The starting design is a 73-residue minibinder set against a dienelactone hydrolase family protein from Actinomycetes. Every structure and every effect on binding described here is a computational prediction, not a measurement.

Target sequence: MPNIIDVVTTPDGTCTVHLFTPDGPESQVPWPAVVMYPDAGGVRDTFEQMAAKLAGFGYAVLLPDVYYRTADWAPFDMATVFSDPKERGRLFSMIGSVTPDRMAADAGAFFDYLAARPEVAGERFGVCGYCMGGRTSLMVAGRLPDRVAAAAS

Starting binder: SDETFITTVTMILIFIDDDGNVDIVIVEAEIYRSGDTLTAKVIHIDGEEAIERNPRYRRFFEAMLELTLDYLA

The predicted pose of the binder on its target:
Amino acid sequence: MPNIIDVVTTPDGTCTVHLFTPDGPESQVPWPAVVMYPDAGGVRDTFEQMAAKLAGFGYAVLLPDVYYRTADWAPFDMATVFSDPKERGRLFSMIGSVTPDRMAADAGAFFDYLAARPEVAGERFGVCGYCMGGRTSLMVAGRLPDRVAAAAS
Amino acid sequence: SDETFITTVTMILIFIDDDGNVDIVIVEAEIYRSGDTLTAKVIHIDGEEAIERNPRYRRFFEAMLELTLDYLA
């Protein structure tokens, strides 16, 4: 699946996003779009692979670095993060930075970005996520119901 | 079979149409492992009529169920 790296201007700054698009012979523009929210570990290979798989179902998938307010944040080792007090503390600090007001404002910018792309269909989009991302997706649907066609947690 | 029960998951789907009507679908599934493969056995779907009537909703439901397996793997 194509993986395009782009930036989205939000009220709080510049958010790095990954855009995954369908590329199979049955895929046809314009595509319905979905924003996929990562769990507390943030954007990593696991979520890139999941976004690519979702794109294989015929969706344009936007995977945002929700932790963008922390410049150059170091990746977490999710196998060990809860066992290391310093890394656990850093993880909870990053989780705390992901507030409902911030995620709702960011989501508006993500939807504007998707709506502006000619290969993306419509003006209402999907949201999905797991753990922290699942809470974010449901909150976004509640805060911006006129911008959301479907939400999954 | 040689499947091993792993866990039960709940997946919540919220669909909003152009008029603002909301359908909520709640899926309960049991997750099993067989070798390196996870499978889902859906045991209950509350609000199933929404995905029965709408192929686009059903496609989204199927995609999300598959993704849940990848996340748990």

The binder's first strand pairs with the target's, with I12, I14 and I16 making backbone hydrogen bonds to target S153, A151 and A149. Just beyond it, binder D18 forms a salt bridge with target R124. The binder's second helix lays F60, A63, M64, L67 and Y71 across a largely hydrophobic surface, while its E66 and D70 pair with target K53. Each variant is compared with its parent, the best design so far.

Problem. Is I12F/F60L/E66Y predicted to be better than the parent, worse, or a tie?

Solution. Worse. On the strand, F12 keeps its backbone bond to target S153. On the helix, L60 still meets target A152 but loses the phenylalanine's packing against Y59 and A150, and Y66 touches target F57 but gives up the K53 salt bridge. Either loss could matter, and this variant cannot separate them.

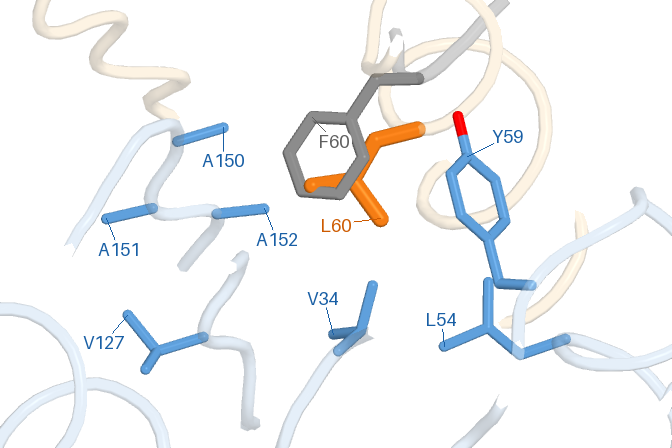
F60L beside target Y59, A150 and A152, with the old side chain gray, the new one orange and target residues blue. In every panel, a dashed line is a polar contact in that particular model; the discussion ignores those that don't recur across predictions.

Problem. What would you expect from Y71L, near the end of the second helix?

Solution. Expect weaker binding. The tyrosine hydrogen-bonds to target D39 and nestles among D39, F47, M50 and Y130, whereas leucine reaches only M50 and Y130. The site seems to suit a long aromatic side chain with a polar tip.

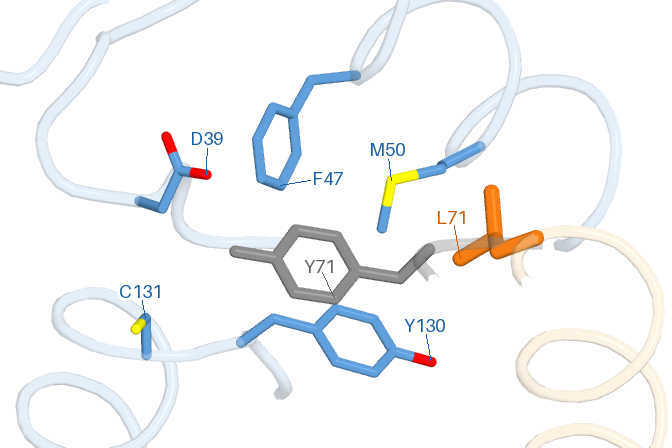
Y71L with target D39, F47, M50 and Y130.

Problem. Is L67G predicted to improve on the parent?

Solution. Yes, it is an improvement. The leucine lies against target M36, M50, K53, L54 and Y130, while glycine only grazes M50 and Y130. Binder F60 picks up target A151, but hydrogen bonds from binder R59 and T68 disappear. Since glycine also tends to destabilize helices, neither contacts nor chemistry readily explain the gain. L67G is carried forward.

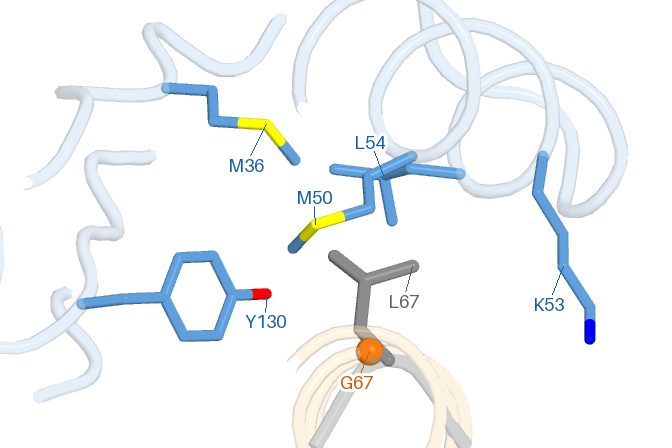
L67G with target M36, M50, K53, L54 and Y130.

Problem. Is A63E/G67L/T68D a stronger binder in the model?

Solution. Yes, it is predicted to be stronger. E63 keeps the alanine's contact with target F57 and extends to Y59, which it both touches and hydrogen-bonds. The restored L67 meets target M50, K53 and L54, and D68, like the threonine, only brushes Y130. The new hydrogen bond is a plausible contributor, though no mutation is isolated here. This variant becomes the parent.

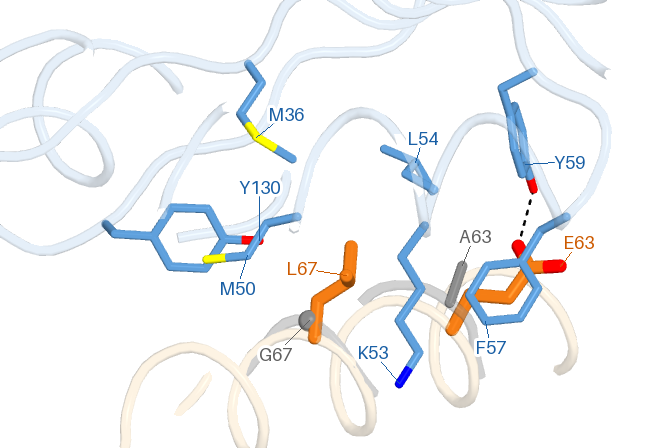
G67L and A63E with target M50, K53, L54, F57 and Y59.

Problem. Does E63R/L67N give a tighter or a looser predicted complex?

Solution. Much looser. R63 stays against target F57 but loses Y59, and N67 leaves target M50, K53 and L54 for Y130. Binder E66 also loses its salt bridge to target K53. The missing bonds and a polar amide on a greasy surface may all contribute.

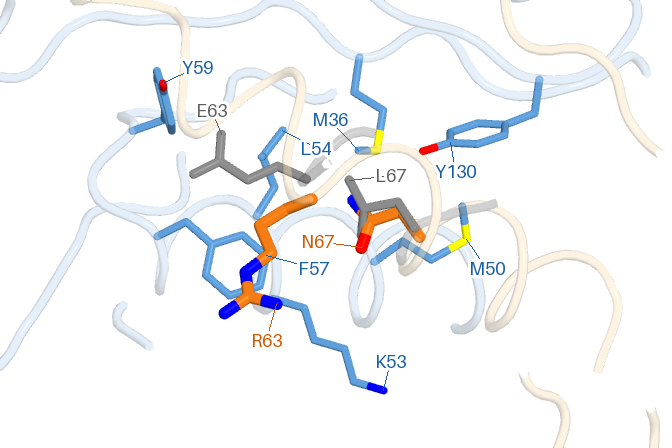
L67N and E63R with target M50, L54, F57, Y59 and Y130.

Problem. Would dropping D17S from the panel mean missing a better binder?

Solution. No, it is predicted to bind about the same. Aspartate and serine alike only skim target R124 from this strand position, so the charge appears to add little. The parent keeps D17.

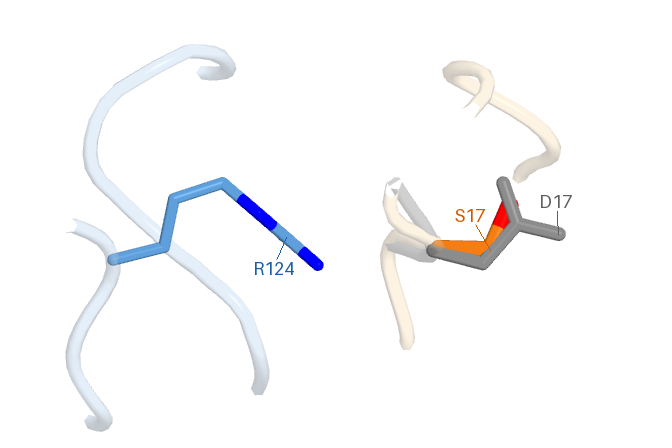
D17S beside target R124.

Problem. How does the prediction for E63M come out: better, worse or level?

Solution. Worse. Methionine still rests against target F57 and Y59, but the hydrogen bond to Y59 is gone. With only one mutation made, this suggests that the glutamate's polar end contributes something that hydrophobic contact cannot replace.

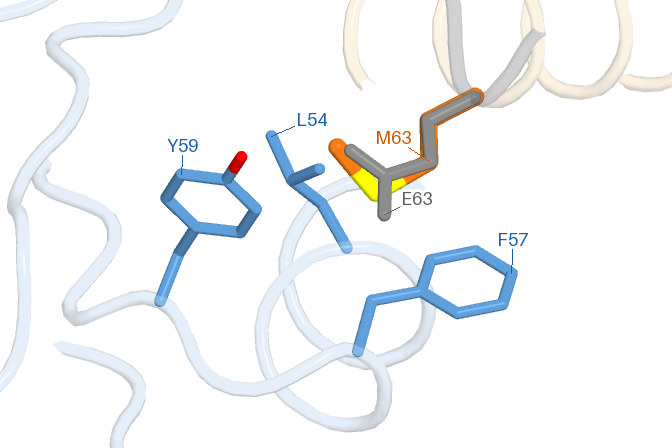
E63M with target L54, F57 and Y59.

Problem. What should we expect of R59I/D70E/Y71V?

Solution. Expect much weaker binding. Binder position 59 has no lasting contact before or after, and E70 preserves the salt bridge to target K53. V71, however, loses target D39 and F47. That makes it the likeliest cause, in line with Y71L.

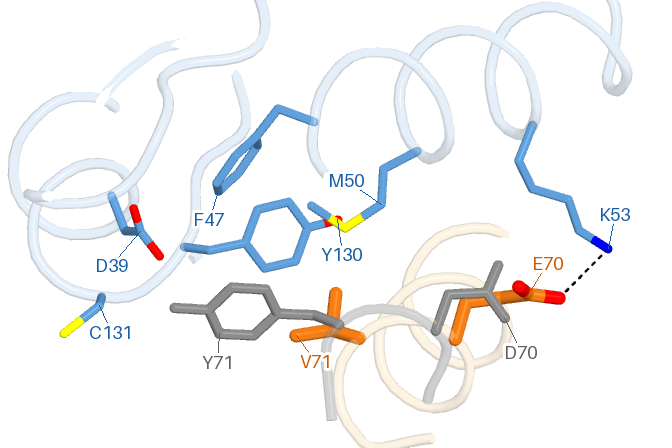
Y71V and D70E with target D39, F47, M50, K53 and Y130.

Problem. Does the model count I14Y/F60M/Y71L as an advance?

Solution. No, it is a large step backward, and the binder cannot be placed reliably. In the parent, I14 meets target L138, F60 meets A150, and Y71 bonds to D39. Y71L is already unfavorable alone, but without dependable new contacts we cannot say what the other mutations add.

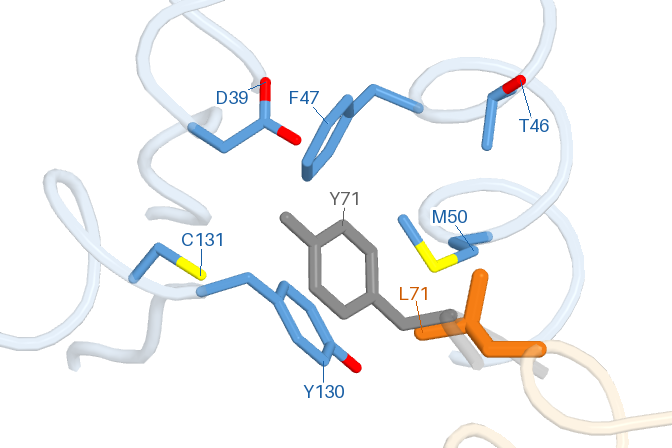
Y71L with target D39, F47, M50 and Y130.

Problem. Is Y71N expected to bind more strongly?

Solution. No, it is predicted to be far weaker. Asparagine touches only target M50, losing D39, F47 and Y130, and a new hydrogen bond from binder D68 to target Y130 does not compensate. Polarity alone seems insufficient without the tyrosine's reach and ring.

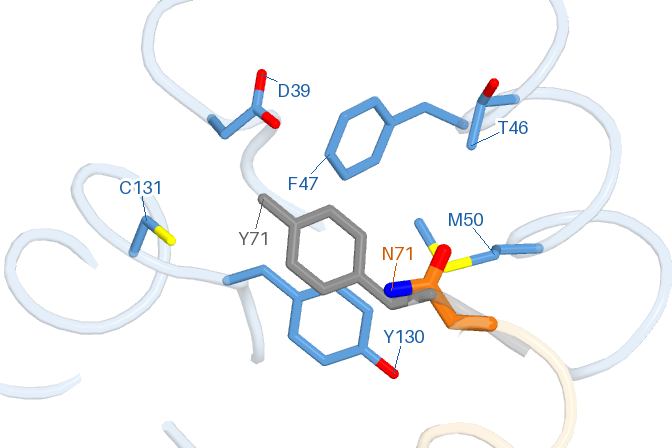
Y71N with target D39, F47, M50 and Y130.

Problem. Is the modelled binding of E63L/D68P/Y71I tighter or looser?

Solution. Far looser, with no trustworthy placement on the target. The mutations remove the side chains that hydrogen-bond to target Y59 and D39. At position 68, which only grazes target Y130, proline may also distort the helix. The individual effects remain unknown.

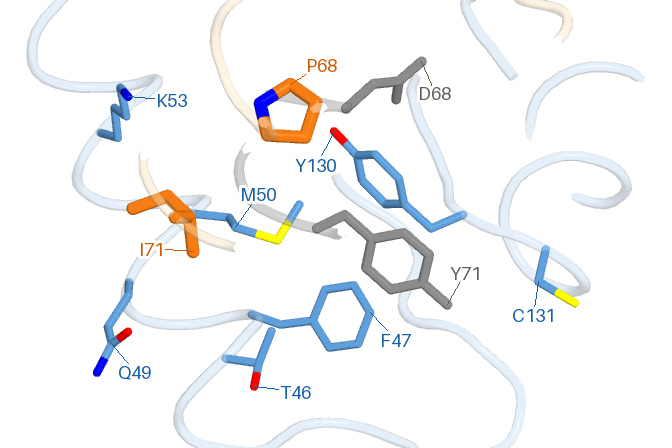
Y71I and D68P, laid onto the parent's pose, with target F47, M50, K53 and Y130.

Problem. If E63L/E66W/D68S were left out, would we overlook a better binder?

Solution. No, predicted binding declines sharply. L63 adds target L54 and W66 adds F57, while S68 remains marginal to Y130. The hydrogen bond to target Y59 and position 66's salt bridge to K53 both vanish. Extra hydrophobic contact apparently fails to make up for these polar pairings.

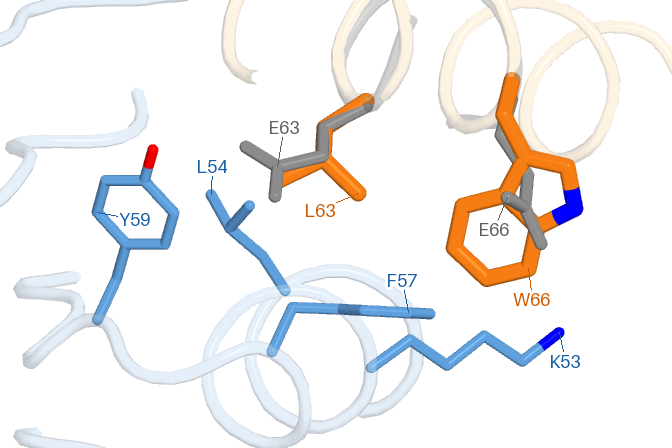
E63L and E66W with target K53, L54, F57 and Y59.

Problem. Is the forecast for D2N/L67M better, worse or a tie?

Solution. Better. M67 keeps the leucine's contacts with target M50, K53 and L54 and adds F57, which binder E66 now touches too. Flexible, unbranched methionine may fit this surface more easily. Position 2 has no persistent contact either way, so L67M is the likelier source, though it is not tested alone. Both mutations are carried forward.

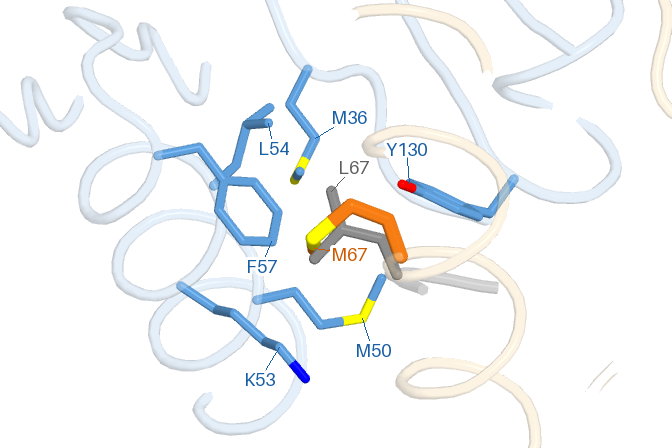
L67M with target M50, K53, L54 and F57.

Problem. What do you expect D18W to do?

Solution. Expect far weaker binding, with no reliable pose. In the parent, this loop aspartate forms a salt bridge with target R124. Tryptophan removes the charge and adds considerable bulk, and either change could be responsible.

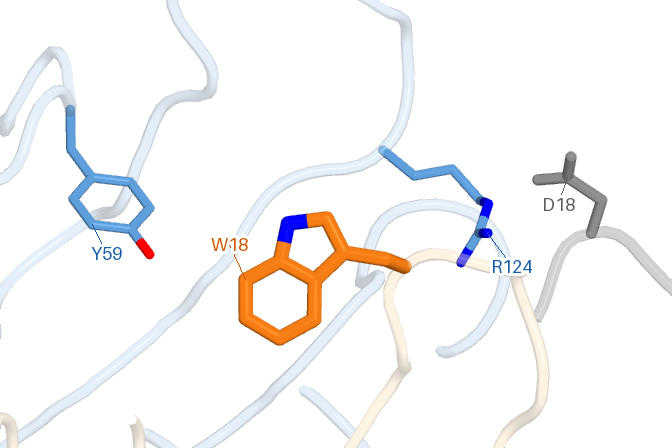
D18W, laid onto the parent's pose, with target Y59 and R124.

Problem. Is F15A/M64F a predicted improvement?

Solution. No, it is a major setback. F64 meets the same target residues as methionine, namely L54, C128 and A152. A15 retains only a glancing touch on target A149 and A150, and binder I12 and L13 lose contacts nearby. The strand may loosen because it lacks the ring at 15, or because the ring at 64 crowds it.

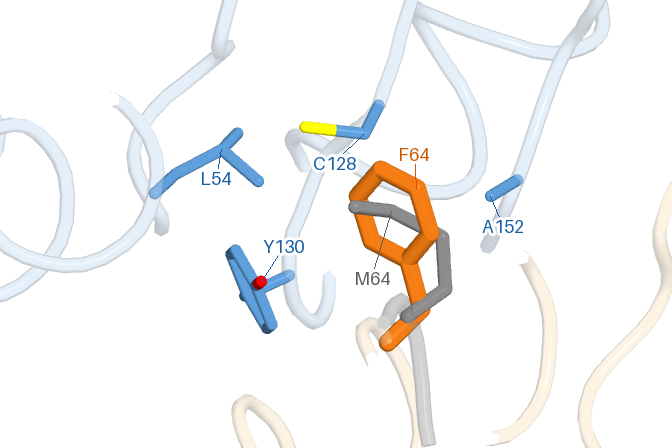
M64F with target L54, C128, Y130 and A152.

Problem. Does I16Y bind more strongly in the model?

Solution. No, it is predicted to bind about as well. Tyrosine keeps the isoleucine's backbone bonds to target R124 and A149 and its contacts with P145 and V148. It also reaches target A141 and hydrogen-bonds to its backbone, yet these additions bring no clear benefit. The parent keeps I16.

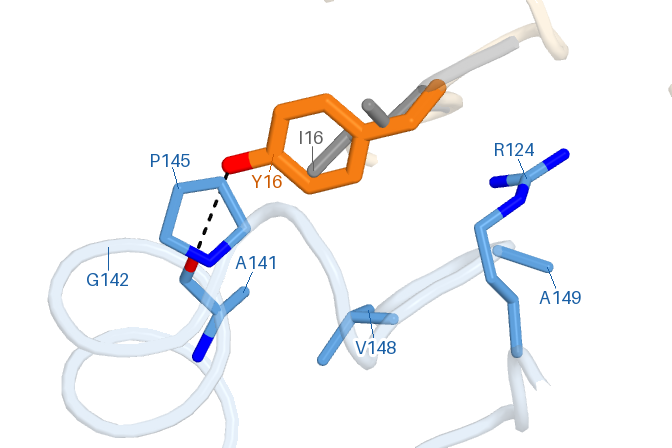
I16Y with target R124, A141, P145, V148 and A149.

Problem. Is F15L/R59Q/F60Y predicted to hold the target more tightly or more loosely?

Solution. Much more loosely, and its position is uncertain. In the parent, F15 and F60 cover target A150, F60 also meets A152, and R59 hydrogen-bonds to the backbone of target F57. A smaller residue at 15 or a hydroxyl at 60 might upset that nonpolar cluster, but no single mutation can be blamed.

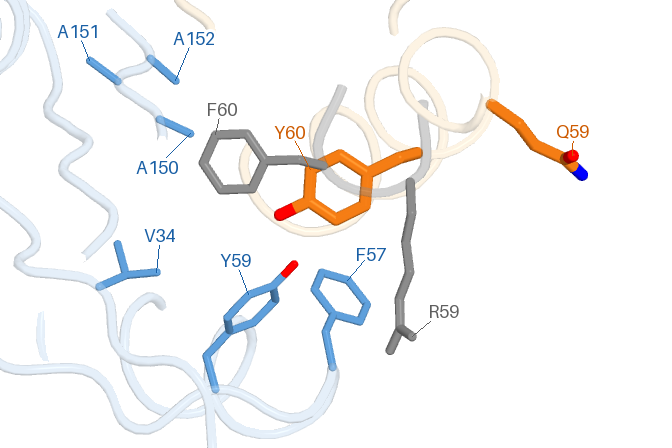
F60Y and R59Q, laid onto the parent's pose, with target F57, Y59, A150 and A152.

The best design overall is the starting binder with D2N/A63E/L67M/T68D. It is predicted to bind far better than the start, and its interface is modelled with confidence.

Final binder: SNETFITTVTMILIFIDDDGNVDIVIVEAEIYRSGDTLTAKVIHIDGEEAIERNPRYRRFFEEMLEMDLDYLA

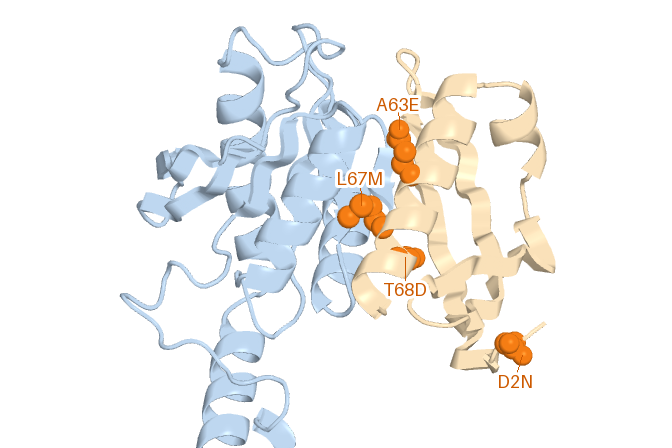
The final complex, with the target pale blue, the binder pale orange and the side chains that differ from the start as orange spheres.

For this target, the predictions favor a binder strand that pairs with target residues 149 to 153, backed by hydrophobic side chains at binder positions 12 to 16. They favor an aspartate at 18 facing target R124, while 16 accepts tyrosine and 17 accepts serine. F15, F60 and M64 are best retained over the target's nonpolar strands, although their replacements are tested only in combination.

On the binder helix, the clearest preferences are tyrosine at 71, reaching target D39 and F47, and glutamate at 63, hydrogen-bonding to target Y59. Acidic residues at 66 and 70 complement target K53. The best design has methionine at 67, but glycine's gain over leucine in the starting design shows that bulk there is not always required.

The predictions argue against shortening Y71, putting tryptophan at 18, and trading the polar pairings at 63 and 66 for hydrophobic bulk. Added contacts do not by themselves make a better predicted binder.